The surface we are trying to cover belongs to a DUF3237 family protein. It combines a short helical stretch rich in tyrosine with neighboring strands and loops, where hydrophobic side chains sit among charged ones. Our binder is a nanobody, numbered sequentially along its chain rather than by an antibody scheme.

Here is the target: MKTVELKALEVMEINVECRNIIEIGGNETGYQKVFQITGGDFQGEGIRGRVVPCGADWNIKYGYHGQGYGYILETQDGIHIVIENRGMYPCGQGGETRIWTSPSFFAPTGAYEYLNYGVYAAELHDVREEEGIRVRIVVYRLM

And here is the starting nanobody: DVQLVESGGGLVQPGGSLRLSCAASESDFELYYWAWYRQGPGEQRELVAVILTDDKELYADSVKGRFTISRDNAKNMVYLLMSNLRPEDTAVYYCNRVHAGPWGQGTQVTVSS

Here is the predicted structure of the unmutated complex.
Amino acid sequence: MKTVELKALEVMEINVECRNIIEIGGNETGYQKVFQITGGDFQGEGIRGRVVPCGADWNIKYGYHGQGYGYILETQDGIHIVIENRGMYPCGQGGETRIWTSPSFFAPTGAYEYLNYGVYAAELHDVREEEGIRVRIVVYRLM
Amino acid sequence: DVQLVESGGGLVQPGGSLRLSCAASESDFELYYWAWYRQGPGEQRELVAVILTDDKELYADSVKGRFTISRDNAKNMVYLLMSNLRPEDTAVYYCNRVHAGPWGQGTQVTVSS
């Protein structure tokens, strides 16, 4: 087994603001929390706007199971795009683990539809704030 | 390394037409999505039109019905036919592969009465 390097392009950086954690709790399939999305912004080459304060982040942990982020981006020209950002990480692991996610887009017919046809990875970074959590997500497209 | 040369800009009256051209030094030209972007004074670059590998054309709402993107794979050229131009179309126009840098110098389009 050997290490390889793949090229990727940075598509956008998304800052999602979350408040109000609702603890669902655990069962045999996992432990769930829900984070209310309250806003945010995003920017990239030829695309920028805000995170619509609608919906929530459905967070599930069960060994390797990650987060399902379903949220809406609104571009500066008023187009709405759904992003679903799933990630996986080992439950109970600590240390220097980077959080990788696998986002996918649903963009309507128009200039942004190309987002639907890529293979993406994203790096997720939590930033704790006084009254909530800001999640910074850097989205890359594989070349 | 890709080199991009945009041309065809100029000064035009409202309602007029222009055809922009982009010469690309890309050996796998036909395998990429190609796009036109524009940047107005003091603004960030924005996406205008995209042509996919199967020649499907995508447009921003602000230009749909007025602009047409096309390409010539034999010549490694991308085109933007602009019609019914408006003052708000004034910008420097750039071509590129989608999500790629570096950028060319662009071509200035100025729409004024």

Every structure and outcome here is a computer model's prediction about the interface, and none is measured. Each candidate is built from, and compared with, the best design so far, which I'll call the parent.

We begin in CDR2, with L58I and Y59F. The binder's Leu58 rests against target Ala111, Glu113 and Tyr114, and its Tyr59 shares a backbone-to-backbone hydrogen bond with Ala111. Predicted affinity is about the same, so the parent stays. Ile58 trades Ala111 for target Tyr117, while Phe59 only grazes Gly110 and Ala111. Elsewhere, binder Asp28 gains a salt bridge to target Lys7, and some framework contacts disappear. The gains and losses may simply cancel.

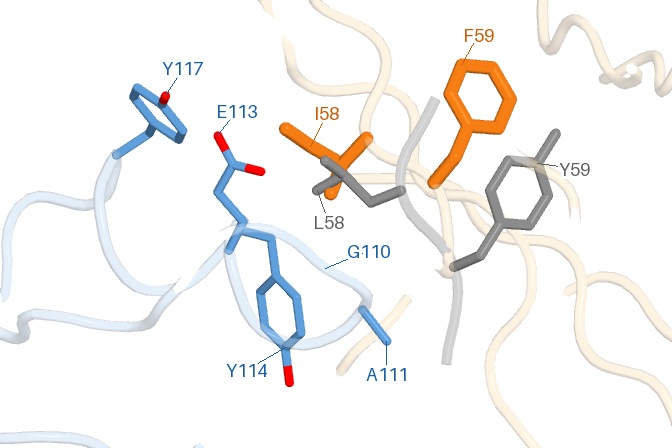
L58I and Y59F, with old side chains in gray and new ones in orange, beside target Ala111, Glu113, Tyr114 and Tyr117 in blue. Here and below, any dashes link polar atoms that lie close in one sampled model; the description keeps to bonds found in a majority of the models.

Now take H99F and A100M, in CDR3. His99 lies against target Val11 and Tyr114, and Ala100 just brushes target Leu9. The predicted effect is neutral, and we keep neither. Phe99 holds the histidine's contacts and adds target Leu115, and Met100 settles onto Leu9. Extra hydrophobic contact here apparently buys little.

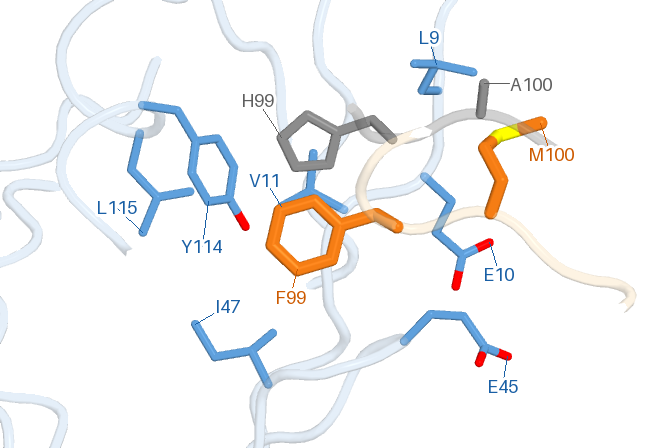
H99F and A100M near target Leu9, Val11, Tyr114 and Leu115.

The next candidate pairs L52S with Y59H. Leu52, in CDR2, touches target Tyr117, and Tyr59 has its backbone bond to target Ala111. The pair is predicted to destabilize the complex severely, leaving no reliable binding pose. Serine would give up most of the leucine's nonpolar surface against the tyrosine ring, though either mutation could be responsible.

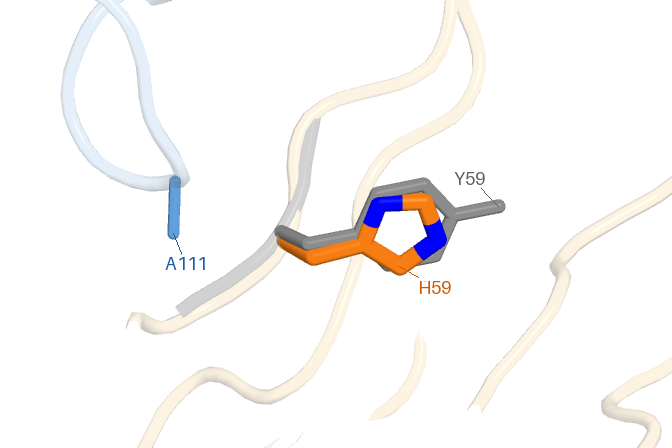
Y59H, laid onto the parent's pose, beside target Ala111.

What about Y33K with L52H? Tyr33, in CDR1, leans on target Tyr114 and Tyr117, and Leu52 shares Tyr117 with it. This is computed to be strongly unfavorable. The binder can't be placed with confidence, so we can only infer that a charge and a polar ring make poor partners for those tyrosines.

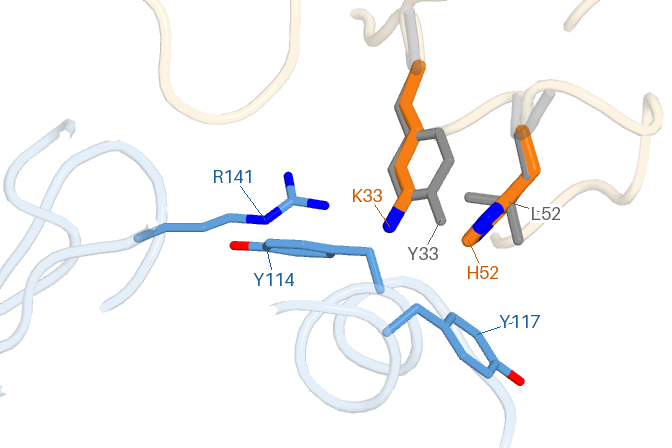
Y33K and L52H, laid onto the parent's pose, with target Tyr114, Tyr117 and Arg141.

Here is Y59I on its own, at the residue whose backbone bonds to target Ala111. Predicted affinity is far lower, and no dependable pose emerges. You might expect a backbone bond to be indifferent to the side chain. But phenylalanine is tolerated in our first candidate, so perhaps a large aromatic ring supports this stretch of the binder in a way that branched isoleucine cannot.

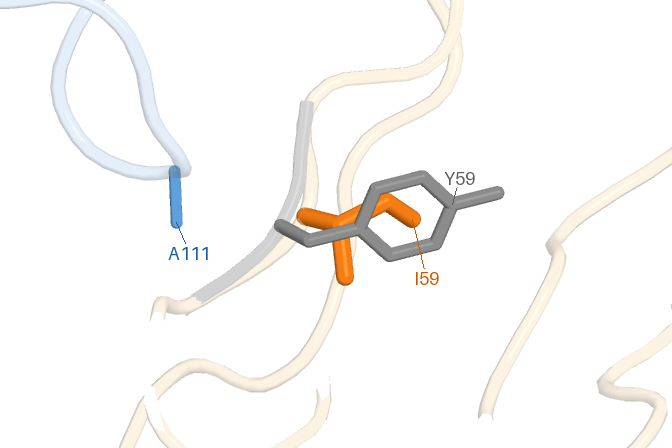
Y59I next to target Ala111.

Staying in CDR2, we have L52Q and K56F. Leu52 covers target Tyr117, and Lys56 forms a salt bridge with target Glu113. The predicted effect is strongly negative, and the docking becomes uncertain. Making a hydrophobic contact polar could do that, as could removing a charge pair, and this candidate doesn't separate them.

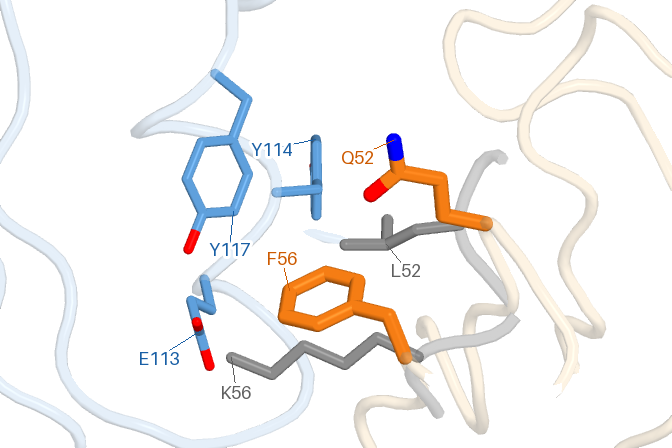
L52Q and K56F, superimposed on the parent's pose, with target Glu113, Tyr114 and Tyr117.

Next come Y33E and L58I. Tyr33 contacts target Tyr114 and Tyr117, while Leu58 spans target Ala111, Glu113 and Tyr114. Together they are predicted to destabilize the complex greatly, with no trustworthy structure to inspect. Since we have seen Ile58 tolerated, suspicion falls on the glutamate, which puts a negative charge where one ring meets two others.

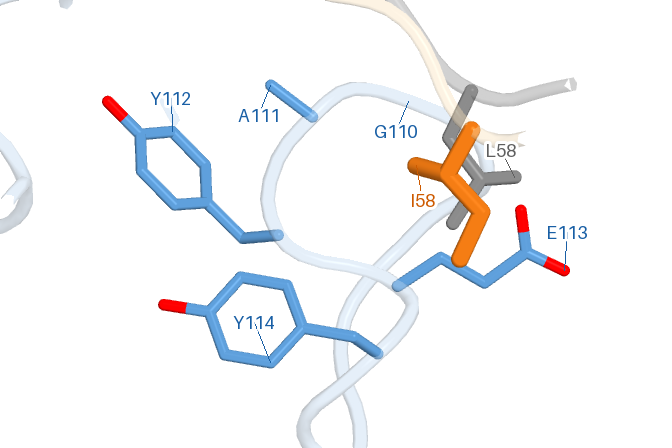
L58I among target residues Gly110 through Tyr114.

Now consider E30S with L58H. Glu30, in CDR1, has no lasting contact with the target, whereas Leu58 sits on its helical stretch. The combination is computed to be highly unfavorable, and it finds no convincing pose. Histidine may fit poorly against the helix, though an indirect effect of Ser30 on CDR1 remains possible.

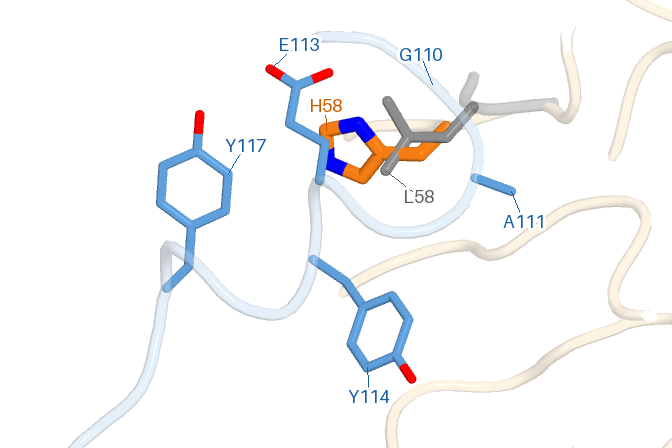
L58H with target Ala111, Glu113, Tyr114 and Tyr117.

At the same position we try L58N alone, replacing the leucine that meets target Ala111, Glu113 and Tyr114. Predicted affinity is higher, and this becomes the parent. Asn58 still touches Ala111 and Glu113, and now makes a hydrogen bond to the backbone of Tyr114. A small amide satisfying a backbone polar group is a plausible source of the gain. The wider interface shifts too: binder Asp28 pairs with target Lys7, while framework residues Gln44, Arg45 and Leu47 let go of target Arg48, Glu45 and Tyr114, respectively.

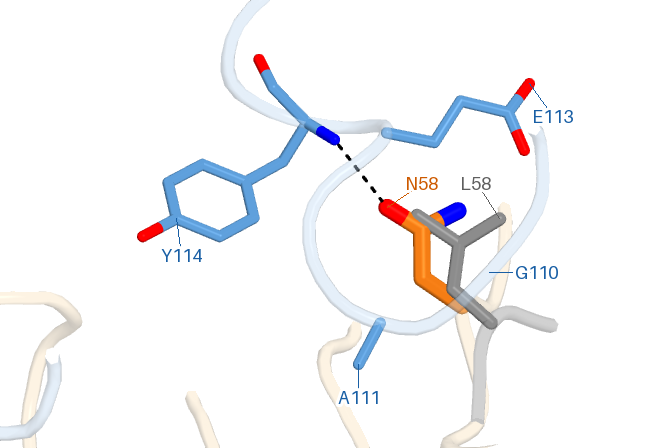
L58N beside target Ala111, Glu113 and Tyr114.

On this parent we make Y32D and Y59D. Tyr32, in CDR1, lies on target Met143, and Tyr59 retains its backbone bond to target Ala111. The predicted effect is sharply negative, with no secure placement of the binder. Two rings have become short, charged side chains, and the earlier Y59I result suggests that losing the ring at 59 could be enough.

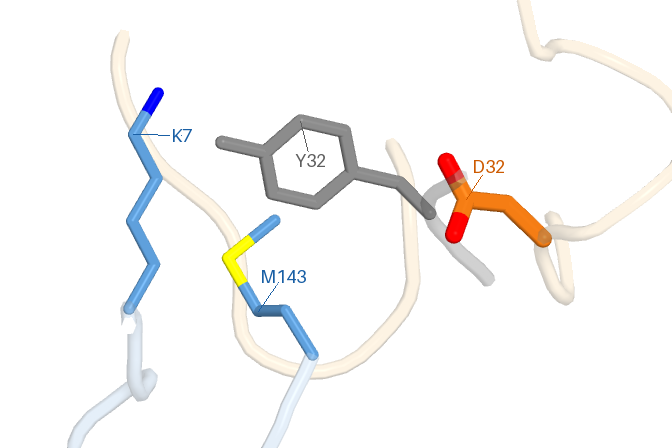
Y32D near target Lys7 and Met143.

The following candidate combines L52Q with N58L. Leu52 now touches both target Tyr114 and Tyr117, and Asn58 bonds to the Tyr114 backbone. Predicted affinity is much lower, and the pose is unresolved. Notice that this sequence is just the starting design plus L52Q. The start does have a defined pose, so the glutamine is implicated, probably because those rings want a nonpolar neighbor.

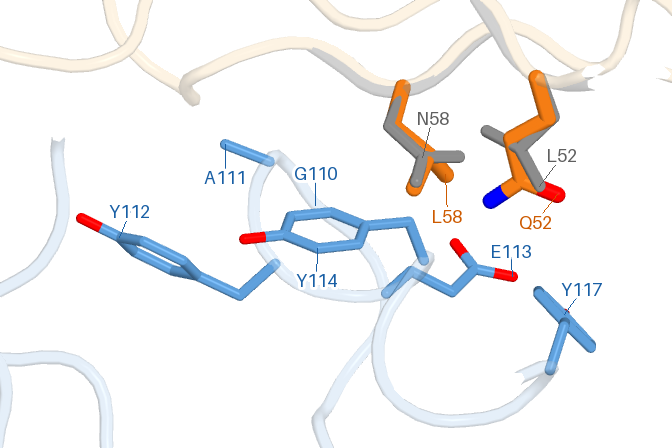
N58L and L52Q, laid onto the parent's pose, with target Ala111, Glu113, Tyr114 and Tyr117.

Let's turn to Y32G and V50I. Tyr32 rests on target Met143, and Val50, in CDR2, on target Tyr114. These mutations are predicted to destabilize the complex badly, and no clear binding mode remains. Glycine removes a ring and loosens the backbone, while isoleucine may crowd Tyr114. Either could account for it.

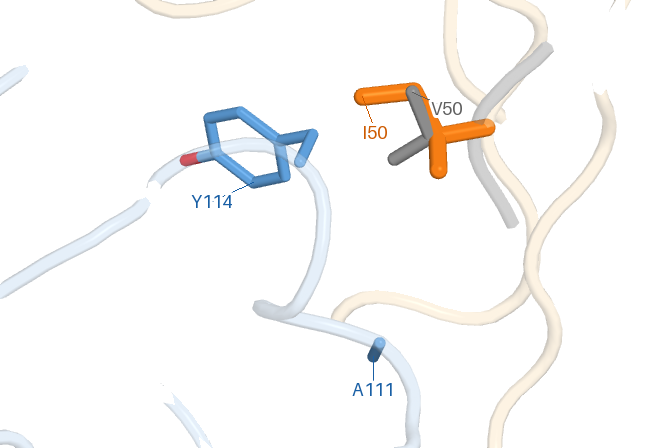
V50I beside target Ala111 and Tyr114.

Then there is Y33W by itself. In this parent, Tyr33 contacts target Tyr114 and Arg141. The mutation is computed to be very unfavorable, and we get no credible pose. Tryptophan keeps the aromatic character, so my guess is that its bulk is hard to accommodate in this particular parent.

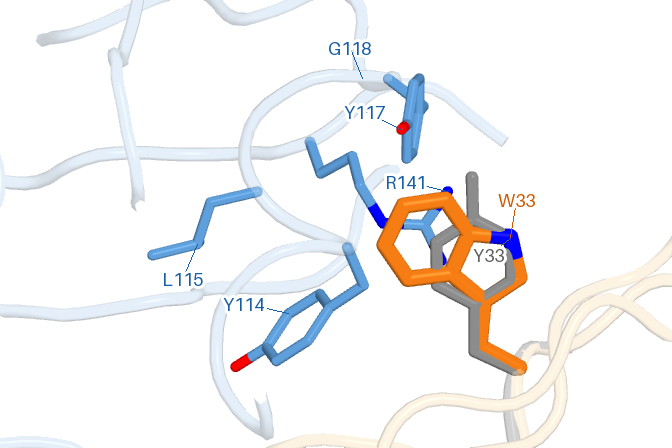
Y33W, superimposed on the parent's pose, with target Tyr114, Tyr117 and Arg141.

Now we change two loops, with D28E and H99N. Asp28, in CDR1, has the salt bridge to target Lys7. His99 nestles against target Val11, Ile47 and Tyr114, hydrogen bonding to Tyr114 and to the backbones of Val11 and Glu45. The predicted effect is positive, and both mutations go forward. Glu28 keeps the salt bridge. Asn99 gives up Ile47 and the backbone bonds, but stays on Val11 and Tyr114 and hydrogen bonds to both Tyr114 and target Arg141. That new link may help, as may glutamate's longer reach, and we can't divide the credit.

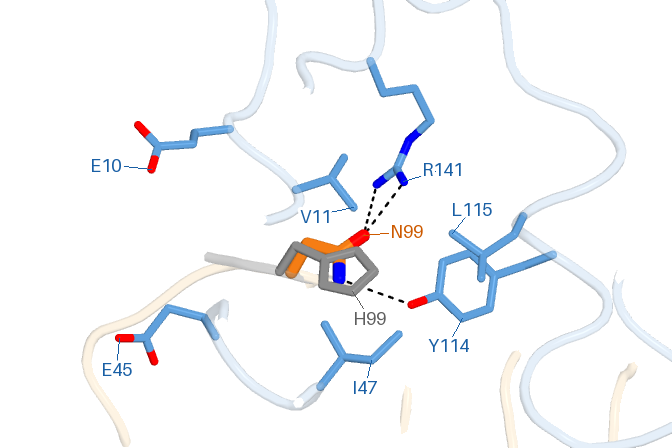
H99N among target Val11, Glu45, Ile47, Tyr114 and Arg141.

On either side of that asparagine, we try V98L and A100G. Val98 meets target Tyr114, and Ala100 only skims target Glu45. Predicted affinity is far lower, without a pose we can rely on. Leucine may be too long for the space beside Tyr114, or glycine may make CDR3 too flexible.

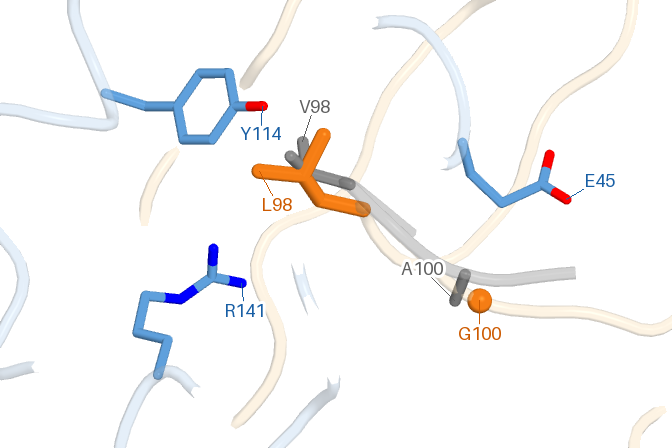
V98L and A100G with target Glu45, Tyr114 and Arg141.

Our next pair is Y33W and N58L. Tyr33 lies against target Tyr114 and Arg141, while Asn58 touches target Ala111 and Glu113 and bonds to the Tyr114 backbone. The pair is predicted to stabilize the complex, and it gives us a new parent. Trp33 spans Tyr114, Tyr117 and Arg141, and Leu58 rests on Glu113 and Tyr114. Around them, binder Leu47 regains Tyr114, Leu52 and Asn99 stop packing against it, and the Val98 backbone bonds to Arg141.

So the same tryptophan has opposite outcomes in two settings. This candidate differs from the earlier Y33W one at positions 28, 58 and 99. Some combination of those may let the larger ring settle in, but we can't say which.

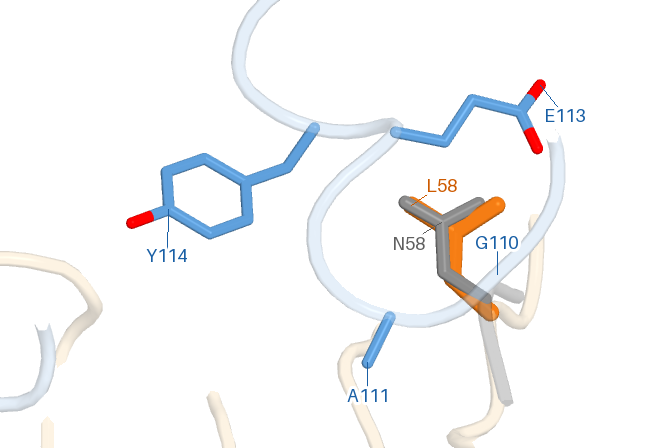
N58L beside target Ala111, Glu113 and Tyr114.

Next door in CDR1, consider Y32P. Tyr32 now hydrogen bonds to target Lys7 as well as lying on Met143. This is computed to be strongly unfavorable. Pro32 makes no persistent contact with the target, and the salt bridge from binder Glu28 to Lys7 goes too. Proline lacks the tyrosine's reach and hydroxyl group, and it probably reshapes the loop as well.

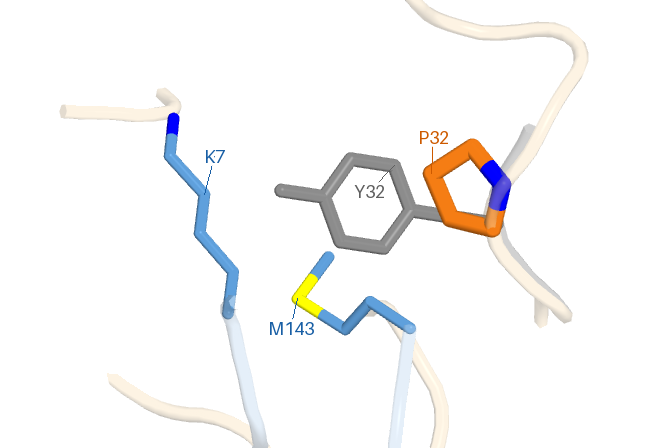
Y32P near target Lys7 and Met143.

Now take L58F with N99H. Leu58 contacts target Glu113 and Tyr114, while Asn99 touches target Leu9 and Val11 and hydrogen bonds to Tyr114 and Arg141. Predicted affinity is essentially unchanged, so the parent stands. Phe58 adds target Tyr117. His99 lies on Val11 and Tyr114 without the asparagine's hydrogen bonds, and binder Val98 loses its bond to Arg141. Added packing may be offsetting the lost polar contacts.

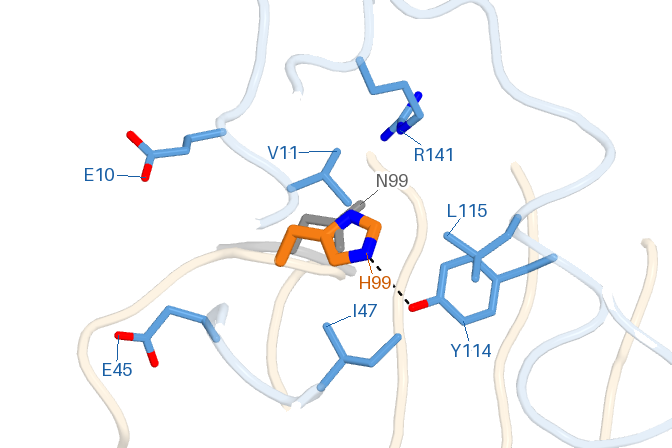
N99H among target Val11, Tyr114 and Arg141.

That leaves us with the best design, which carries D28E, Y33W and H99N, with position 58 back at its original leucine. Its predicted affinity is far higher than the starting design's, and its interface is modelled with confidence.

Here is its sequence: DVQLVESGGGLVQPGGSLRLSCAASESEFELYWWAWYRQGPGEQRELVAVILTDDKELYADSVKGRFTISRDNAKNMVYLLMSNLRPEDTAVYYCNRVNAGPWGQGTQVTVSS

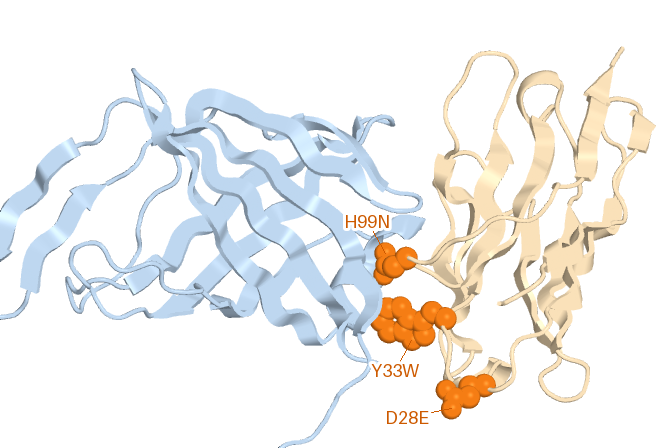
The whole final complex, with the target in pale blue, the binder in pale orange and the side chains from D28E, Y33W and H99N as orange spheres.

So what does this target want from a binder? The predictions favor an aromatic and hydrophobic cover over target Tyr114 and Tyr117. The binder supplies it with a ring at 33, which can be tryptophan in the right setting, along with Leu47, Val50, Leu52 and Val98. Position 58 is more accommodating, taking a hydrophobic side chain or a hydrogen-bonding asparagine depending on the rest of the binder. At 59, a tyrosine or phenylalanine ring is preferred, even though Tyr59 meets the target through its backbone.

Around that center, the favored design adds polar anchors. Binder Glu28 and Tyr32 hold target Lys7, with Tyr32 also covering Met143, and binder Asn99 links target Tyr114 and Arg141. The predictions argue against a polar residue at 52 and against removing the rings at 32 or 59. More tentatively, since the evidence comes from paired mutations, they also discourage a charge at 33 and extra bulk at 50 or 98.